# Changing a minibinder against diadenosine tetraphosphate hydrolase

The starting design is a 71-residue minibinder that rests its first and third helices against a bacterial diadenosine tetraphosphate hydrolase.

Target sequence: MNCPFCRREELPVVLSNEYSFAIFDKYPVTPGHMLIIPKRHVSSWFDITKEERDSILELIEEGKKLLDVNFHPDGYNIGVNIGKAAGQTIFHLHVHLIPRYEGDIDNPTGGVRGVIPERRIYKRRL

Starting design: QKNFKVLVAYYKQQLKYMQEDLGDSEVYKKAIEVLEEIEKKGEKGSEELFKELSELMRKIYKEYRKKRKEQ

Predicted complex (target, then binder):
Amino acid sequence: MNCPFCRREELPVVLSNEYSFAIFDKYPVTPGHMLIIPKRHVSSWFDITKEERDSILELIEEGKKLLDVNFHPDGYNIGVNIGKAAGQTIFHLHVHLIPRYEGDIDNPTGGVRGVIPERRIYKRRL
Amino acid sequence: QKNFKVLVAYYKQQLKYMQEDLGDSEVYKKAIEVLEEIEKKGEKGSEELFKELSELMRKIYKEYRKKRKEQ
Repeated sequence: MNCPFCRREELPVVLSNEYSFAIFDKYPVTPGHMLIIPKRHVSSWFDITKEERDSILELIEEGKKLLDVNFHPDGYNIGVNIGKAAGQTIFHLHVHLIPRYEGDIDNPTGGVRGVIPERRIYKRRL
Repeated sequence: QKNFKVLVAYYKQQLKYMQEDLGDSEVYKKAIEVLEEIEKKGEKGSEELFKELSELMRKIYKEYRKKRKEQ
């Protein structure tokens, strides 16, 4: 098949469990950017089984521990892109575990709100 | 230790990925030299070299992002 995540033997897998595996992103946003990926070809978080969800959550925790020890990040963003409208380009589910470092951008306020860049930071009237 | 192998594999992959864009960069060439020294020394005695490599990689990412924006 032409899915880049379906041939695990050809990927630099760093963590694995029963239903999922993890790799470092080939195009990292920050040092240590990891992808956690179900072994089954499924495109959406909303279509995985309970067992697959539990496996992925376990590897997110294991991935965080690996990143804490080796990269010492100051924070994390976790997210998925589901559907083309949300920017999904590979239709095999991959959870982004993105380590963050103080100063990696000038003003990180809002975090994942930045999926709509103009609305990442909102102003609250007092 | 498993952390050593994971870090070496990560840096090798990232440097290979950026070679076409930054292979002539002095920071990139230094990072390659440091990584080669880490591989030669092995787990013990490479902590300072990993710190140096991490600093070089931050500079490399800055150069890489700059080149992508200029395209």

On the binder's helix 1, Val6 meets target Phe24, Leu7 meets target Asn70 and Phe71, and Gln14 meets target Pro28. Binder Tyr10 nestles among the target's Phe24, Pro31, Gly32 and Phe71, hydrogen bonding to the Gly32 backbone. From helix 3, Tyr61 leans on target Pro31.

All structures and binding outcomes here are computer predictions, not measurements. Each variant is built from and compared with the incumbent, the best design so far.

## Y17N

What happens when helix 1 trades Tyr17 for a small amide? The ranking is essentially unchanged, and the starting design stays. Both side chains only graze target Lys26, so there seems little to lose or gain.

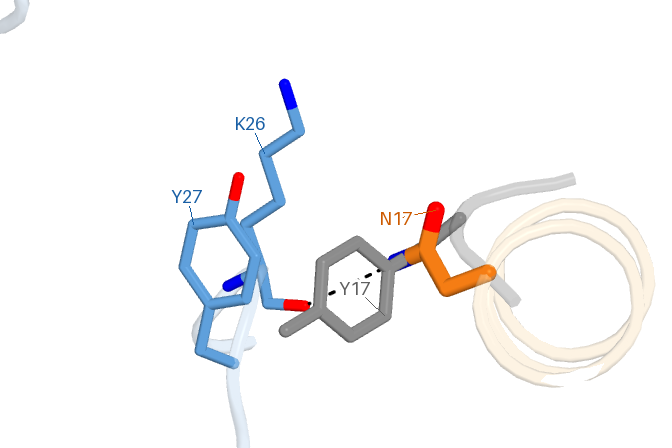
Y17N beside target Lys26 and Tyr27, with the old side chain gray, the new one orange and target residues blue. Only one of the repeated predictions is pictured each time, with dashes for its possible hydrogen bonds; a bond that most other predictions lack is treated as absent in the text.

## N3Y

What does a tyrosine do in the binder's opening loop? N3Y ranks higher and becomes the incumbent. Asn3 has no lasting partner, whereas Tyr3 lies against target Leu15 and Leu66, plausibly covering nonpolar surface with its ring. Binder Gln1 also gains a hydrogen bond to target Asn70.

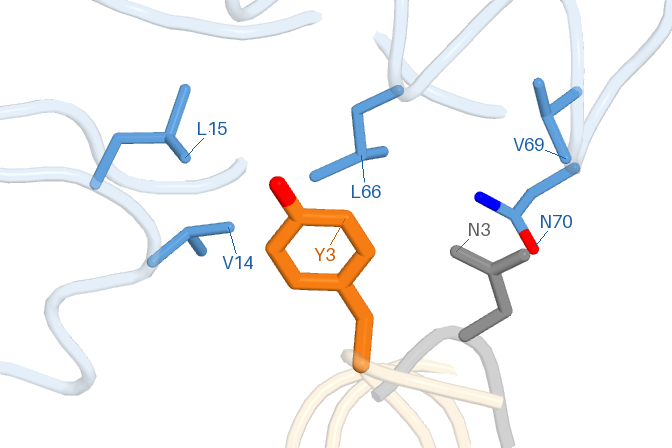
N3Y with target Leu15, Leu66 and Asn70.

## Y17M/M57E

How does methionine at 17 fare alongside glutamate at 57 in helix 3? The predicted effect is strongly positive, and both changes are kept. Position 17 shifts its contact from target Lys26 to Tyr27, and Glu57 settles against target Pro31, which Met57 only brushes.

Binder Tyr61 exchanges target Pro28 for Thr30, while Val6 leaves target Phe24. A closer fit along this target loop may be responsible, but neither change can be credited alone.

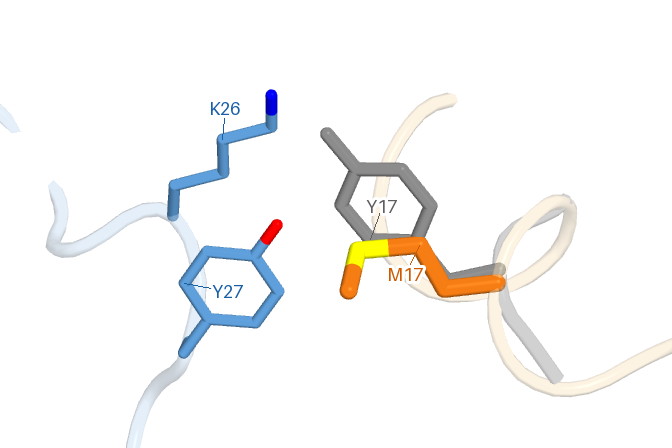
Y17M with target Lys26 and Tyr27.

## Y10R/Y11L

What if helix 1's adjacent tyrosines become arginine and leucine? The variant ranks far lower and is dropped. In the incumbent, both rings touch target Phe71, and Tyr10 also engages target Phe24 and the Gly32 backbone. Their replacements cannot be placed reliably, suggesting that at least one ring helps seat the binder on this aromatic patch.

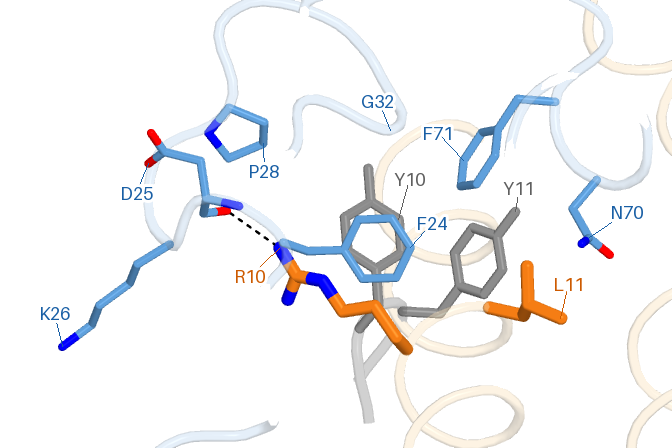
Y10R/Y11L with target Phe24, Gly32 and Phe71.

## Q14Y

How does an aromatic ring do at position 14 of helix 1? Q14Y ranks much worse, so glutamine stays. Gln14 rests on target Pro28, which tyrosine hardly reaches. Binder Leu7 loses target Asn70, although Arg58 gains a hydrogen bond to the backbone of target His72. These scattered shifts suggest that the rigid ring disturbs how the binder sits.

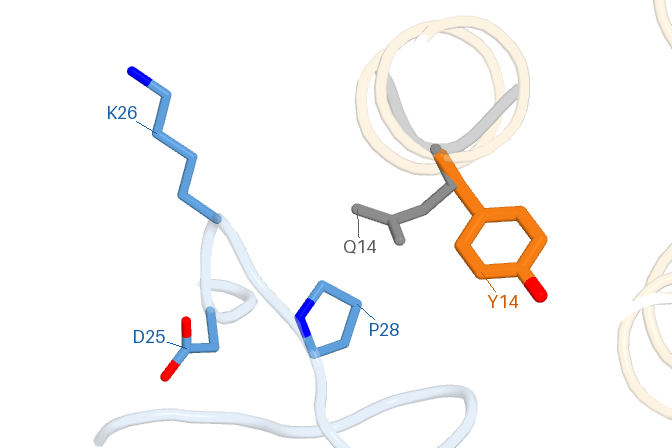
Q14Y with target Asp25, Lys26 and Pro28.

## R58I

What follows when Arg58 in helix 3 becomes a branched hydrophobe? The predicted effect is negative, and the incumbent stands. Isoleucine retains the contact with target Tyr101, and binder Tyr61 even adds packing and a backbone hydrogen bond at target Val29. The contacts do not explain the decline; the lost charge might.

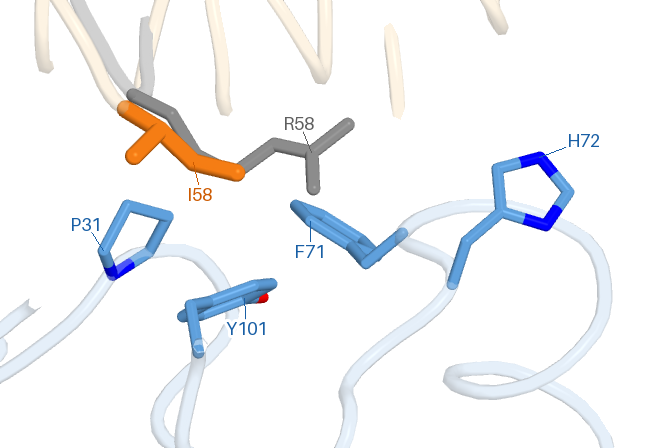
R58I with target Phe71, His72 and Tyr101.

## R58K

And lysine in the same place? R58K ranks about level and is not adopted. Lys58 still meets target Tyr101 and adds a hydrogen bond to the backbone of target Phe71. A long, positively charged side chain may be what suits this position.

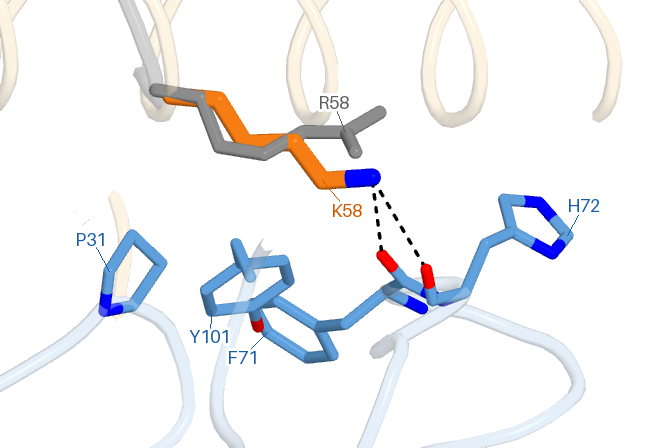
R58K with target Phe71, His72 and Tyr101.

## Y3F/E57S

What comes of removing binder Tyr3's hydroxyl while shortening Glu57 to serine? The pair ranks far worse and is discarded. Phe3 keeps target Leu66 but swaps Leu15 for Val14 and Asn70, while binder Val6 and Gln1 lose their respective contacts with those last two. Ser57 still touches target Pro31, and binder Tyr61 regains target Pro28. Either the rearranged opening loop or the missing glutamate could account for the fall.

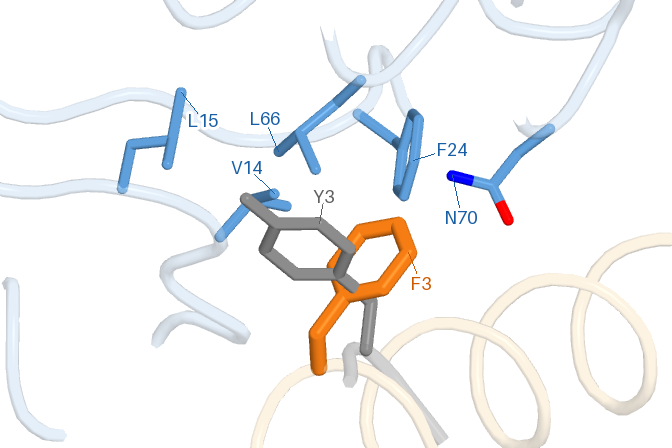
Y3F with target Val14, Leu15, Leu66 and Asn70.

## Y3H

How does histidine compare with tyrosine at binder position 3? The predicted effect is neutral, and Tyr3 remains. His3 holds target Leu66 but not Leu15, and binder Gln1's hydrogen bond to target Asn70 disappears. A polar ring on Leu66 therefore appears sufficient.

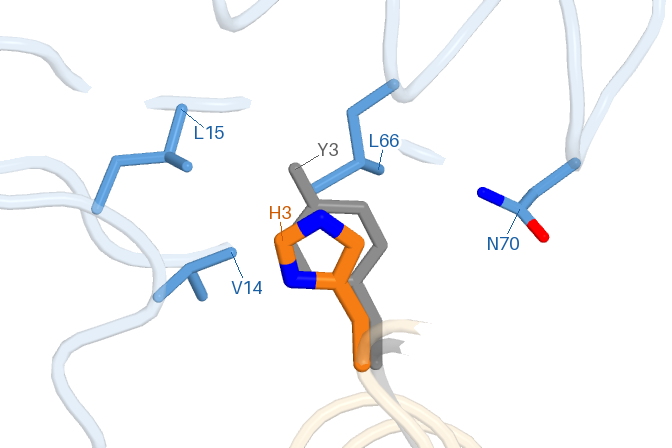
Y3H with target Leu15, Leu66 and Asn70.

## R58F

What about an aromatic side chain at binder position 58? R58F ranks lower, so arginine is retained. Phe58 touches target Asp104 as well as Tyr101, and binder Tyr61 again packs and hydrogen bonds at target Val29. As with isoleucine, extra contacts seem not to compensate for the missing charge.

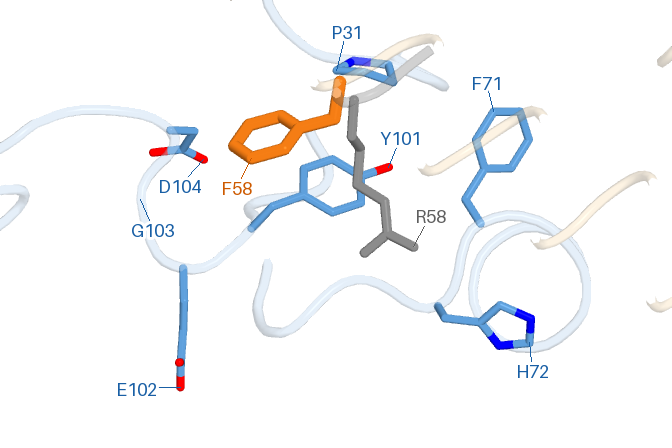
R58F with target Phe71, Tyr101 and Asp104.

## E57K

What does reversing the charge at binder position 57 do? The predicted effect is strongly negative, and glutamate stays. Glu57 lies against target Pro31, but the lysine variant has no dependable placement. This site may disfavor positive charge, though a proline contact does not explain why.

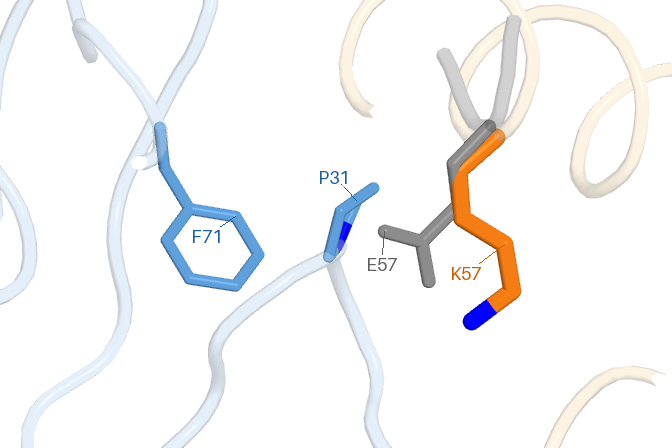
E57K with target Pro31 and Phe71.

## M17N

How does asparagine fare at binder position 17 in the present background? It ranks better, giving a new incumbent. Asn17 keeps methionine's contact with target Tyr27 and hydrogen bonds to the Lys26 backbone, while binder Gln13 comes to rest on that lysine. In Y17N the same amide makes no such bond, so the intervening changes may have brought it within reach.

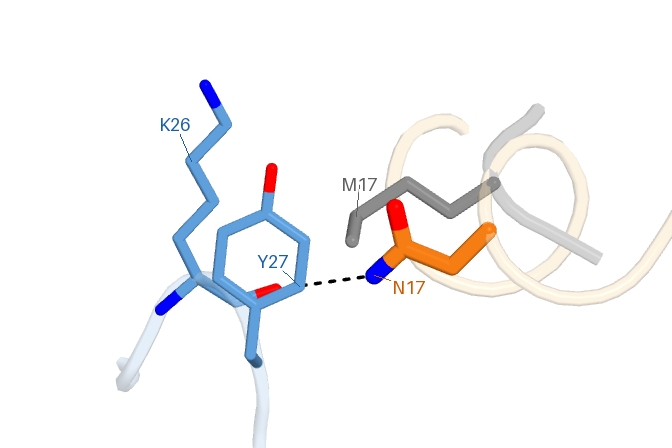
M17N with target Lys26 and Tyr27.

## R58K with Asn17 present

Does lysine at binder position 58 behave differently now? The ranking again holds steady, and Arg58 stays. Here arginine forms a salt bridge with target Asp74; lysine trades it for a hydrogen bond to the target's Phe71 backbone, and both touch Tyr101. That particular salt bridge looks replaceable.

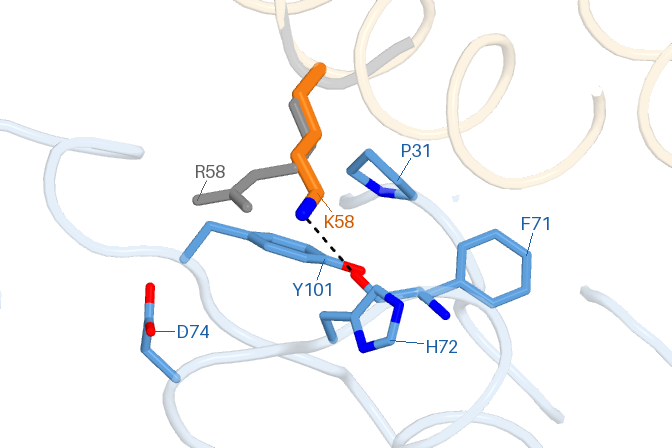
R58K with target Phe71, Asp74 and Tyr101.

## Q13M/R65M

What if methionine replaces both Gln13 in helix 1 and Arg65 in helix 3? The variant ranks worse and is set aside. Met13 only skims Gln13's partner, target Lys26. Met65 gives up arginine's packing on target Asp104 and its hydrogen bonds to the Gly103 and Asp104 backbones, which a methionine side chain cannot donate.

Binder Asn17 also loses its contacts, and Tyr61 moves its backbone hydrogen bond from target Pro28 to Val29. The lost polar contacts probably matter, but each change's share is unknown.

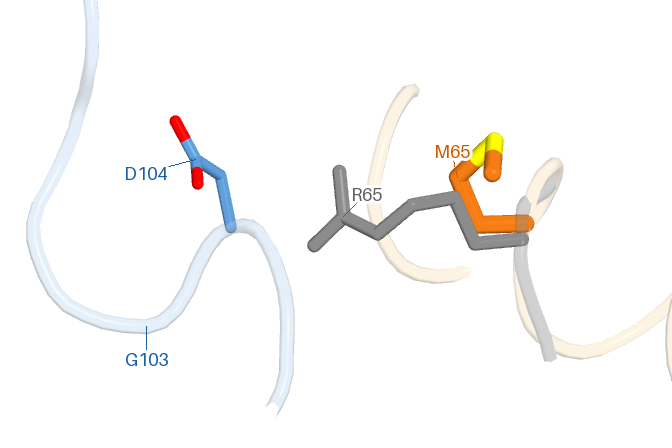
R65M with target Gly103 and Asp104.

## K62R

What does exchanging one basic residue for another at position 62 of helix 3 do? The predicted effect is negligible, so Lys62 stays. Neither side chain keeps in contact with the target.

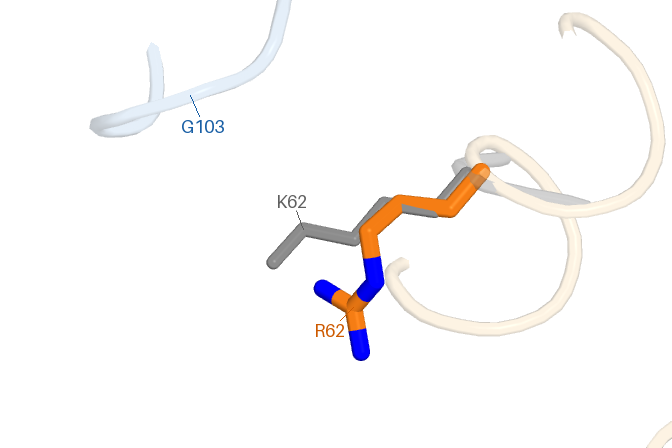
K62R with target Gly103.

## Q14M/Y61F

How do two less polar residues fare, methionine at 14 in helix 1 and phenylalanine at 61 in helix 3? Together they rank higher and are carried forward. Met14 loses glutamine's contact with target Pro28 and its hydrogen bond to the Lys26 backbone.

Phe61 gives up tyrosine's bond to the target's Pro28 backbone but extends its packing from Thr30 and Pro31 to include Pro28 and Val29. Binder Tyr10 also reaches target Pro28. Broader packing may outweigh the lost bonds, although neither change is tested alone.

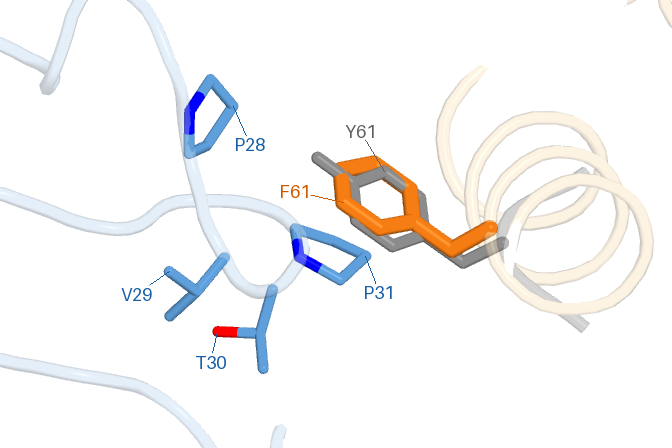
Y61F with target Pro28, Val29, Thr30 and Pro31.

## L7F/R58E

What results from enlarging Leu7 in helix 1 while making binder position 58 acidic? The variant ranks far lower, leaving the incumbent in place. Phe7 keeps target Phe24 and Phe71 and adds Asn70, but Glu58 loses target Tyr101. Binder Tyr10 and Tyr11 stop packing against target Gly32 and Phe71, respectively. Crowding by the ring and repulsion from target Asp74 are both possible causes.

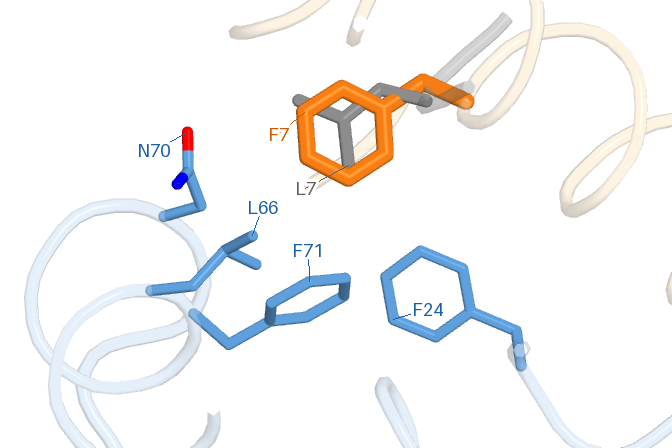
L7F with target Phe24, Leu66, Asn70 and Phe71.

## K62R with Phe61 present

Does arginine at binder position 62 act differently next to Phe61? It ranks about the same and is not kept. As before, neither lysine nor arginine finds a steady partner on the target.

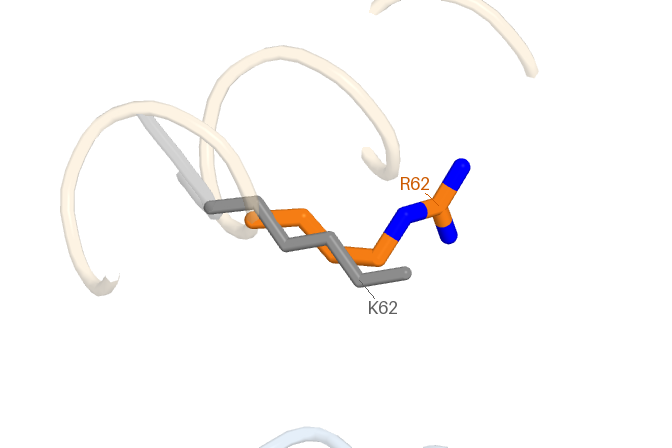
K62R, with no target residue near enough to draw.

## N3Y/Q14M/Y17N/M57E/Y61F

The best design overall carries these five changes and ranks far higher than the start, with a confidently predicted interface.

Final design: QKYFKVLVAYYKQMLKNMQEDLGDSEVYKKAIEVLEEIEKKGEKGSEELFKELSELERKIFKEYRKKRKEQ

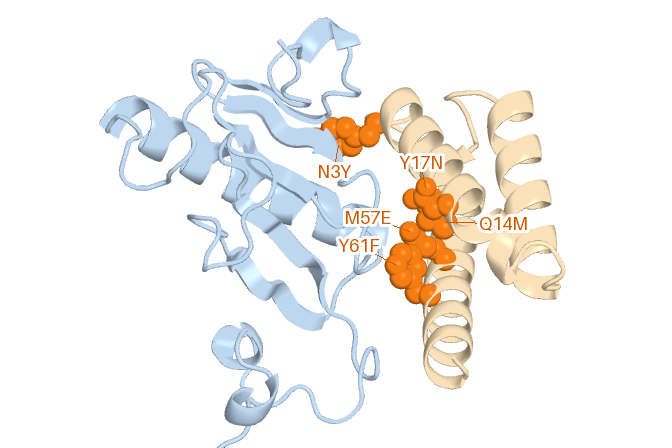
The final complex, with the target pale blue, the binder pale orange and side chains that differ from the start as orange spheres.

## What this target wants from a binder

The predictions favor a nonpolar core, with binder Leu7, Tyr10 and Tyr11 covering the patch formed by target Phe24 and Phe71, and Tyr10 bonding to the target's Gly32 backbone. They also favor a polar ring, tyrosine or histidine, at binder position 3 against target Leu66.

Along the target loop from Lys26 to Pro31, the preferred binder offers Asn17 for a backbone hydrogen bond, Glu57 against Pro31, and Phe61, accompanied by Met14, for broad packing. Binder position 58 does best with arginine or lysine beside target Tyr101. In the final model, binder Arg65 bonds to the backbone of target Asp104, and binder Lys69 pairs with target Asp106.

The predictions disfavor tyrosine at binder position 14, lysine at 57 and hydrophobic residues at 58. They also count against Y10R/Y11L, Y3F/E57S, Q13M/R65M and L7F/R58E, though only as pairs. Added contacts alone are a poor guide, since several variants gain them and still rank lower.